Student: Which surface of the target, a BolA family transcriptional regulator from Gammaproteobacteria, does this nanobody cover?

Target: MLKTMLTMKRFQKEIYQSQERINLRDLRRKMINKIKELLSKNLNISELDILDESPNHGGYNGSVTHVKIIVISDDFTELKLLDRHKLVYKAMDTLVSQIHAISIIAKTPYEWSKSNDFQQSPPCGKQN

Starting nanobody: EVQLVESGGGLVQAGGSLRLSCVASGIDDLSPYMAWYRQPPGNERDWVATIGETLTSYADSVKGRFTVSRDNAKNTLYLQMNSLEPEDTATYYCWDNEDRIWGQGTLVTVSS

Modelled complex:
Amino acid sequence: MLKTMLTMKRFQKEIYQSQERINLRDLRRKMINKIKELLSKNLNISELDILDESPNHGGYNGSVTHVKIIVISDDFTELKLLDRHKLVYKAMDTLVSQIHAISIIAKTPYEWSKSNDFQQSPPCGKQN
Amino acid sequence: EVQLVESGGGLVQAGGSLRLSCVASGIDDLSPYMAWYRQPPGNERDWVATIGETLTSYADSVKGRFTVSRDNAKNTLYLQMNSLEPEDTATYYCWDNEDRIWGQGTLVTVSS
Repeated sequence: MLKTMLTMKRFQKEIYQSQERINLRDLRRKMINKIKELLSKNLNISELDILDESPNHGGYNGSVTHVKIIVISDDFTELKLLDRHKLVYKAMDTLVSQIHAISIIAKTPYEWSKSNDFQQSPPCGKQN
Repeated sequence: EVQLVESGGGLVQAGGSLRLSCVASGIDDLSPYMAWYRQPPGNERDWVATIGETLTSYADSVKGRFTVSRDNAKNTLYLQMNSLEPEDTATYYCWDNEDRIWGQGTLVTVSS
């Protein structure tokens, strides 16, 4: 009787944990999309990508803890690195405090074309 | 359960081209952050390319020759490989970072 009751509690826990994993996936994607929306609203963005690097770190539990933000904007023109990062943090508003680690690549379209041509170069024979 | 299945590998002459496919099943859409890795015979698995939602990044050894792309409607990740060299010989794996899942691999052999 006690063994059967413990087995039933184990099954209920497994169902709950499976549903929580699905919900956590949706919450992660909602967080990433919210960051994208705030950045797009508050900066004049040419290109934007947000890479969730949280699974690559120890202690990963399914939440968004580590992101890399790649943001290409003319708003960074003639700004030094620190000031570019401040613009990104300001555009993220209160979300910046909810993420453990934020890595930022902040470049103008001109700088991006010169430093990462393979990612943004137009299609041509030597490029592909 | 999420599964990744690579295909398109085979034997090709140096200078040739191949297109690899990675079909994801058990999900509604591809993870936003996916990658290709390769394992040369007798060596460790090496990073080849990463694709986010809009941007891509490549290992120096493949830049200009390989192109990663996705078709979200088909839940498929692609790797277009041009100007293949014998050093590109490896088993190629797709990687789903969000789900932490590897595919089974597809063998590419480039003959001189």

Tutor: It covers an arginine-rich helix and a neighbouring strand carrying Asp49 and Leu51. Numbering is sequential along each chain, with no antibody scheme. All structures and binding outcomes here are computed, and none is measured.

Student: The first round is R100Y. The binder's Arg100 rests on the target's Pro55 and Tyr60.

Tutor: That is predicted to be harmless. Tyrosine lies against Glu53, Pro55 and Asn56, apparently an even trade, so the starting design stays.

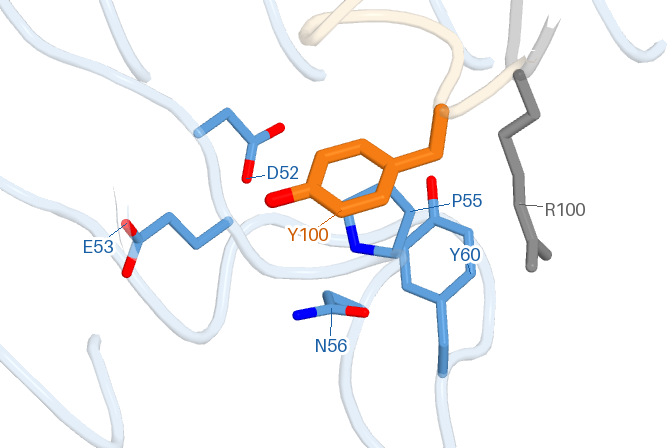
R100Y near target Pro55 and Asn56, with the old side chain gray, the new orange and target residues blue. In every panel, a dashed line is a polar contact in that particular model; some don't hold up in repeat predictions, and the text doesn't count them.

Student: And D29N/S57R? Asp29 forms a salt bridge with target Arg29, while Ser57 grazes Gln119.

Tutor: Computed binding goes down. Arg57 pairs with target Asp49 and reaches Ile70, Trp112 and Phe118, but Asn29 loses the bridge and the binder shifts. Either change could be responsible.

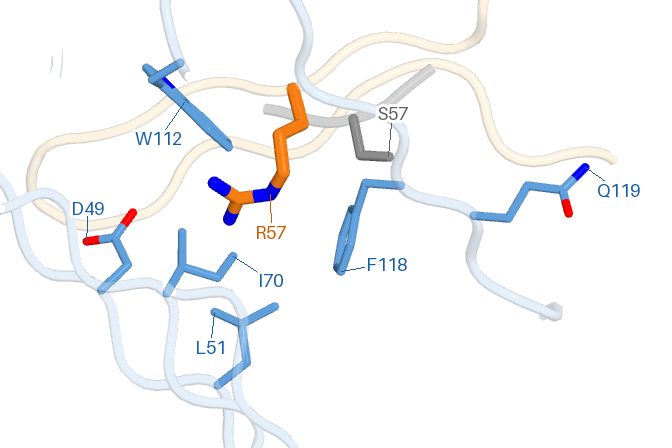
S57R near target Asp49, Trp112 and Phe118.

Student: What about Y33W/R100Q? Tyr33 sits on target Leu51 and Asp52, and Arg100 on Pro55 and Tyr60.

Tutor: The pair is predicted to be helpful and becomes the running best. Trp33 spreads over target Asp49, Ile50, Leu51, Ile70 and Phe118, hydrogen-bonding to Ile50's backbone, while Gln100 keeps Pro55. The broader ring may explain it, though neither change is isolated.

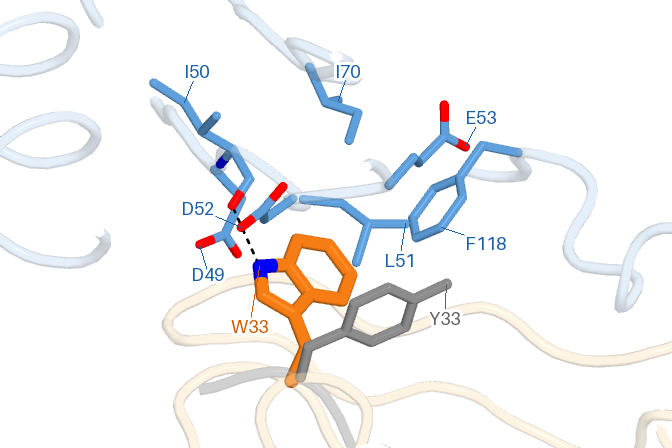
Y33W near target Ile50, Leu51 and Phe118.

Student: Next is T54I. Thr54 hydrogen-bonds to target Asp49 and the backbone of Leu48.

Tutor: Computed binding holds level, and the running best stands. Ile54 keeps only a backbone bond to Asp49, so the hydroxyl seems dispensable.

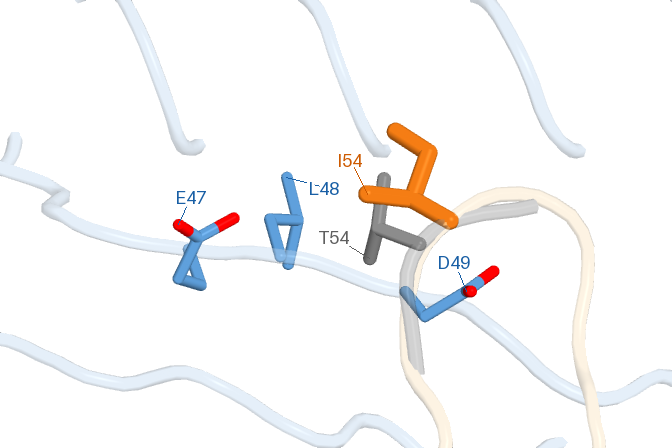
T54I near target Leu48 and Asp49.

Student: How about P32R/S57N? Pro32 brushes target Arg29, and Ser57 now touches Phe118 and bonds to its backbone.

Tutor: They are predicted to be harmless, but are not kept. Asn57 does what serine did. Arg32 bonds to target Asn33, a gain perhaps cancelled by the like charges of nearby Arg29 and Lys36.

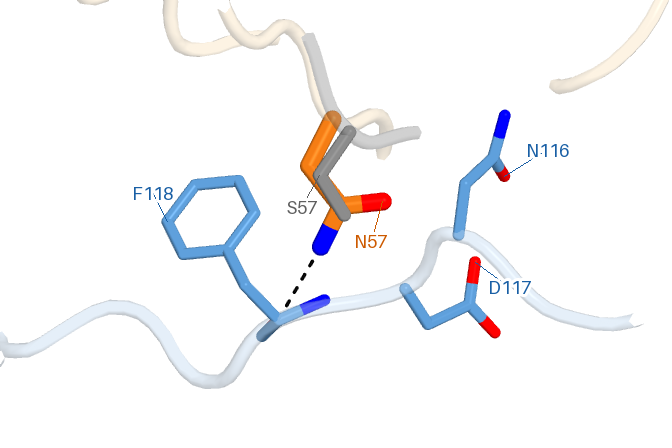
S57N near target Asn116, Asp117 and Phe118.

Student: Then T54K/E98Y? Thr54 has its strand hydrogen bonds, and Glu98 touches target Arg25 and pairs with Arg29.

Tutor: This is predicted to be harmful. Lys54 retains just the backbone bond to Asp49, and Tyr98 makes only a backbone bond to Arg28. Isoleucine shed the same bonds at 54 without cost, so I suspect the lost salt bridge, without clearing the lysine.

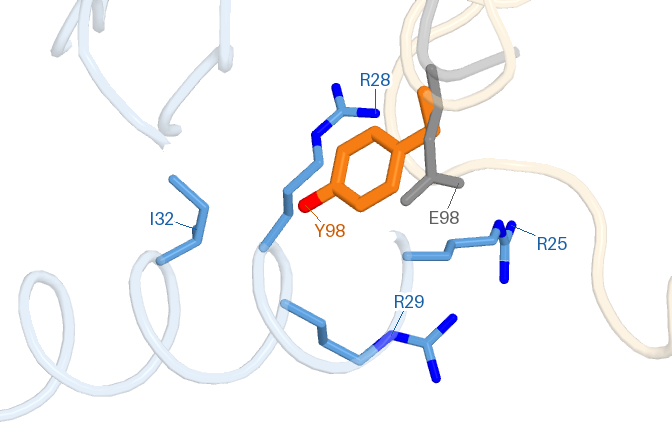
E98Y near target Arg25, Arg28 and Arg29.

Student: What does W33V do? Trp33 spans the target's strand, Ile70 and Phe118.

Tutor: Down goes computed binding. Valine reaches only Leu51, which suggests that this position needs a large side chain to cover the surface.

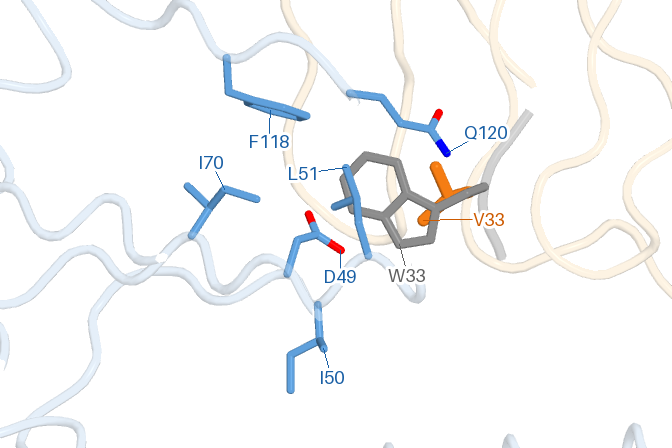
W33V near target Leu51, Ile70 and Phe118.

Student: And L55I/N97A? Leu55 lies against target Glu47, Asp49, Ile70 and Trp112, while Asn97 bonds to Asp52's backbone.

Tutor: Together they are predicted to be harmful. Ile55 keeps most contacts but loses Glu47, and Ala97 hardly reaches the target. The missing hydrogen bond may matter, as may isoleucine's different branching.

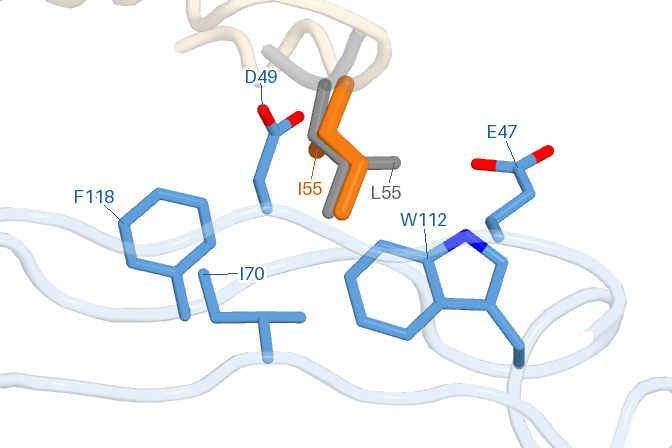
L55I near target Glu47, Ile70 and Trp112.

Student: Now G52A/T54I. Gly52 scarcely meets target Asp49, and Thr54 bonds to Leu48 and Asp49.

Tutor: Computed binding goes up, making this the running best. Ala52 packs against Asp49, and binder Trp33 trades Asp49 and Ile50 for Asp52 and Glu53. Since T54I alone was neutral, alanine's methyl probably fills a small gap, possibly helped by Ile54.

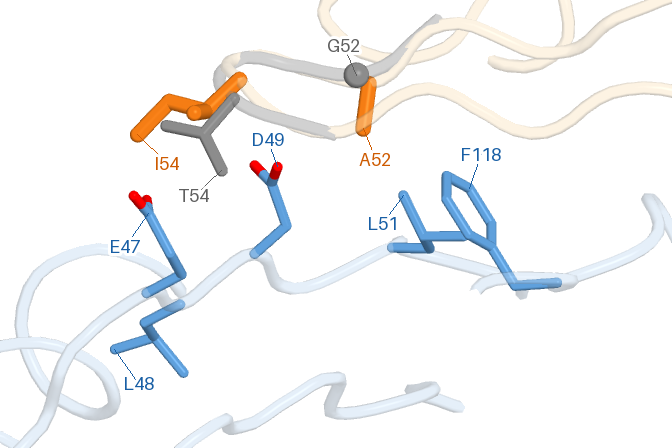
G52A/T54I near target Leu48, Asp49 and Leu51.

Student: What of S57F? Ser57 touches target Phe118 and hydrogen-bonds along Asn116 to Phe118.

Tutor: It is predicted to be helpful and joins the running best. Phe57 nestles against Ile70, Trp112, Asn116 and Phe118, while binder Tyr37 gains a bond to Ser121's backbone. Burying a ring among hydrophobic residues likely outweighs serine's hydrogen bonds.

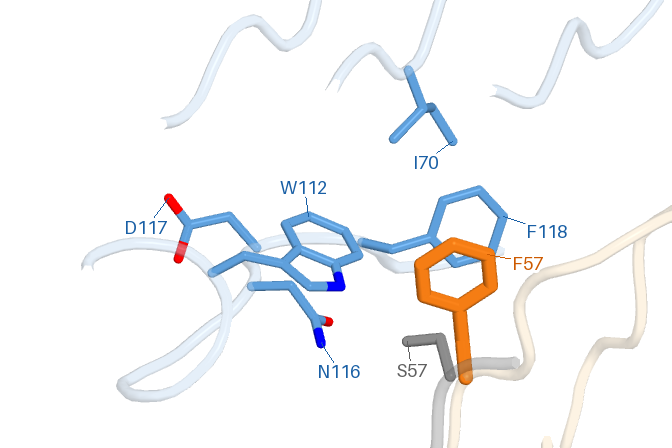
S57F near target Ile70, Trp112 and Phe118.

Student: And F57Q/Q100Y? Phe57 occupies that patch, and Gln100 touches target Pro55.

Tutor: Computed binding goes down sharply. Gln57 holds only Phe118, Tyr100 stays on Pro55, and the binder repositions. Tyrosine at 100 was tolerated earlier, so losing the ring at 57 is the likelier cause.

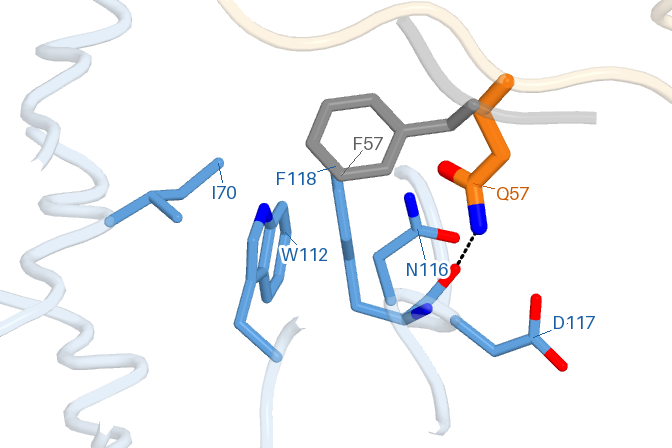
F57Q near target Ile70, Trp112 and Phe118.

Student: How does T50E/L55S fare? Thr50 touches target Phe118 and bonds to Gln120, while Leu55 covers Glu47, Asp49, Ile70 and Trp112.

Tutor: It is predicted to be very harmful. Ser55 bonds to Asp49 but gives up leucine's packing, Glu50 loses both of threonine's partners, and the binder moves. Both plausibly hurt by replacing packing with more polar groups.

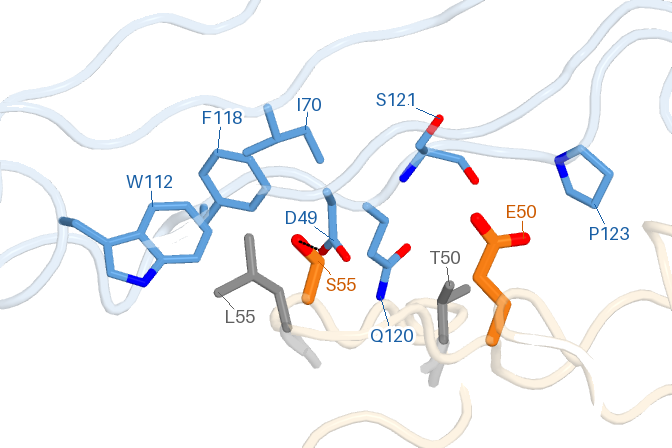
T50E/L55S near target Asp49, Trp112, Phe118 and Gln120.

Student: Then G26D/D28Y? Gly26 skims target Arg21, and Asp28 forms a salt bridge with Arg25.

Tutor: Computed binding is about unchanged, so neither is kept. Asp26 finds no lasting partner, Tyr28 leans on Arg21, and binder Asp29 loses its bridge too. These bridges seem replaceable, perhaps by the new packing.

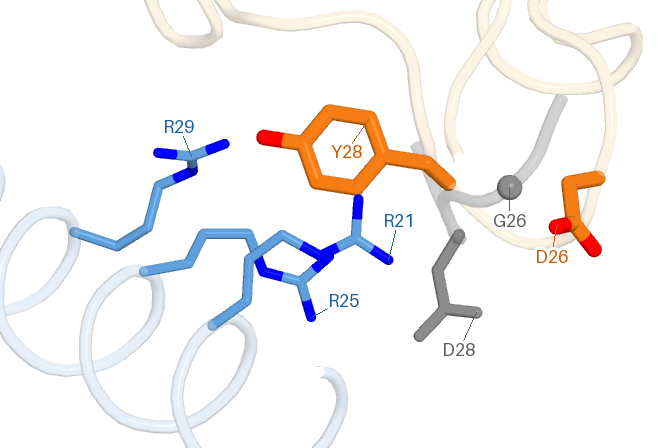
G26D/D28Y near target Arg21, Arg25 and Arg29, with the old binder laid onto the new pose.

Student: What about F57Y? Phe57 contacts target Ile70, Trp112, Asn116 and Phe118.

Tutor: The change is predicted to be harmful. Tyrosine keeps all but Asn116, while binder Leu55 loses Ile70. The added hydroxyl may crowd the patch or be costly to bury.

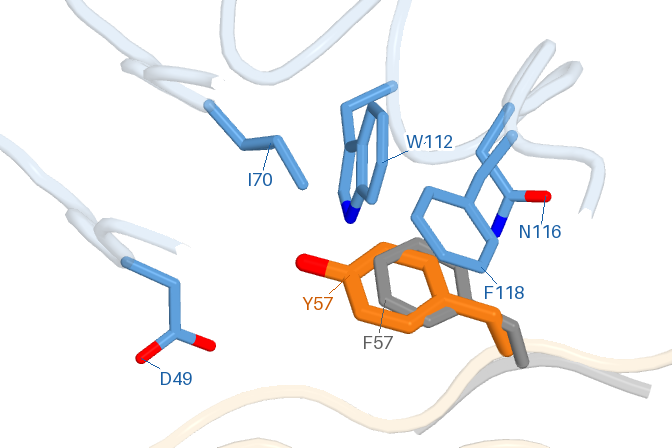
F57Y near target Ile70, Trp112 and Phe118.

Student: And A52K/F57Y? Ala52 sits against target Asp49, and Phe57 in the hydrophobic patch.

Tutor: Computed binding goes down steeply, and no reliable placement emerges to show contacts. The drop exceeds that of F57Y alone, so lysine is probably too long for this spot, despite the acid nearby.

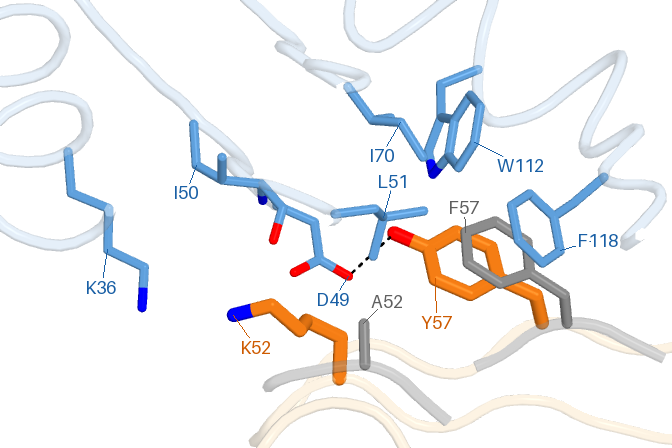
A52K/F57Y near target Asp49, Leu51 and Trp112.

Student: Next, G26D/N97Y. Gly26 lightly touches target Arg21, and Asn97 now bonds to Asn56.

Tutor: This pair is predicted to be strongly harmful. Asp26 again lacks a partner. Tyr97 lies on Leu51 and Gln120, and binder Trp33 loses its hold on Gln120. G26D was tolerated in another pair, which points to the bulky ring disturbing its neighbours.

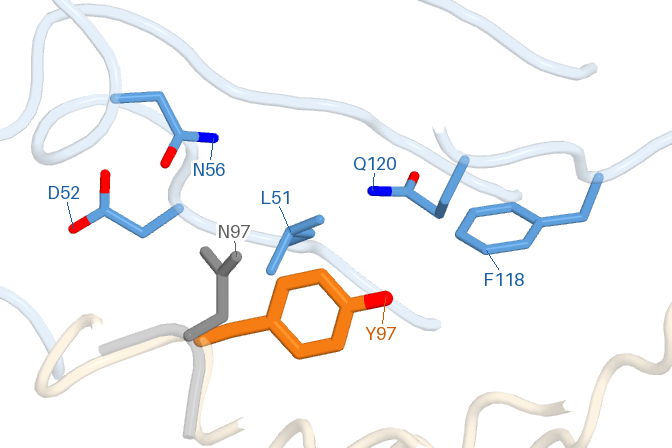
N97Y near target Leu51, Asn56 and Gln120.

Student: And S31W? Ser31 is only just in touch with target Arg29.

Tutor: Computed binding goes down. Trp31 packs against Arg29 while binder Pro32 loses that contact, though this swap does not clearly explain the drop.

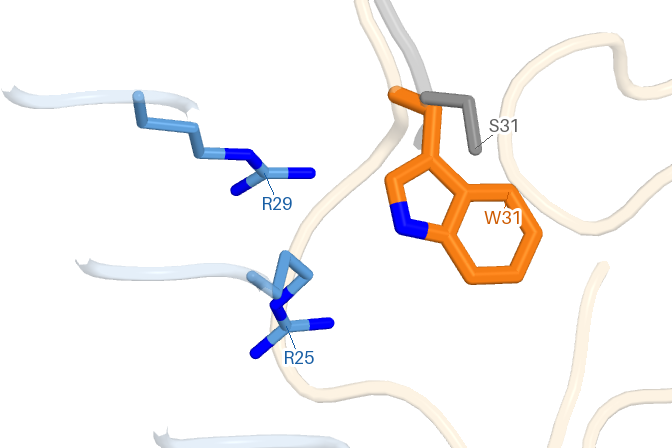
S31W near target Arg25 and Arg29.

Student: So which design is best overall?

Tutor: The one carrying Y33W/G52A/T54I/S57F/R100Q. Its computed binding is far above the start, with a confidently modelled interface.

Final nanobody: EVQLVESGGGLVQAGGSLRLSCVASGIDDLSPWMAWYRQPPGNERDWVATIAEILTFYADSVKGRFTVSRDNAKNTLYLQMNSLEPEDTATYYCWDNEDQIWGQGTLVTVSS

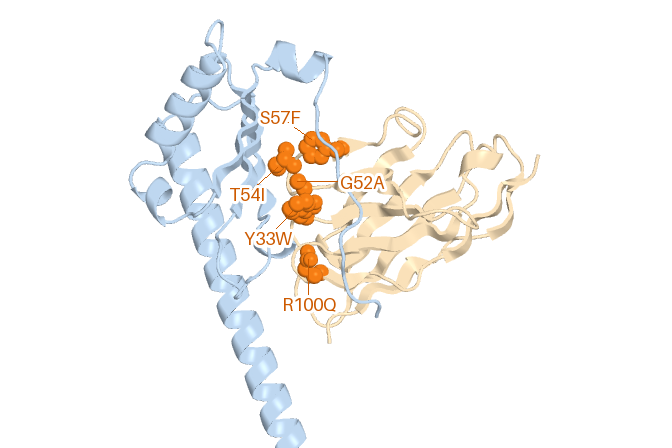
The final complex, with target pale blue, binder pale orange and side chains that differ from the start as orange spheres.

Student: What does this target want from a binder?

Tutor: The predictions favor a large aromatic at binder position 33, over target Leu51, and phenylalanine at 57, against Ile70, Trp112 and Phe118. Along the strand, they favor a small alanine at 52 and backbone bonds from 53 through 55 to Asp49. Binder Tyr37 and Trp47 meet the target's tail from Phe118 to Pro123.

Thr50, Leu55, Asn97 and the acidic Glu98, which faces the arginine helix, look worth keeping, though each was changed only in pairs. Positions 54 and 100 appear more forgiving. The predictions argue against shrinking 33, putting tyrosine or glutamine in place of Phe57, and adding large side chains at 31, 52 or 97.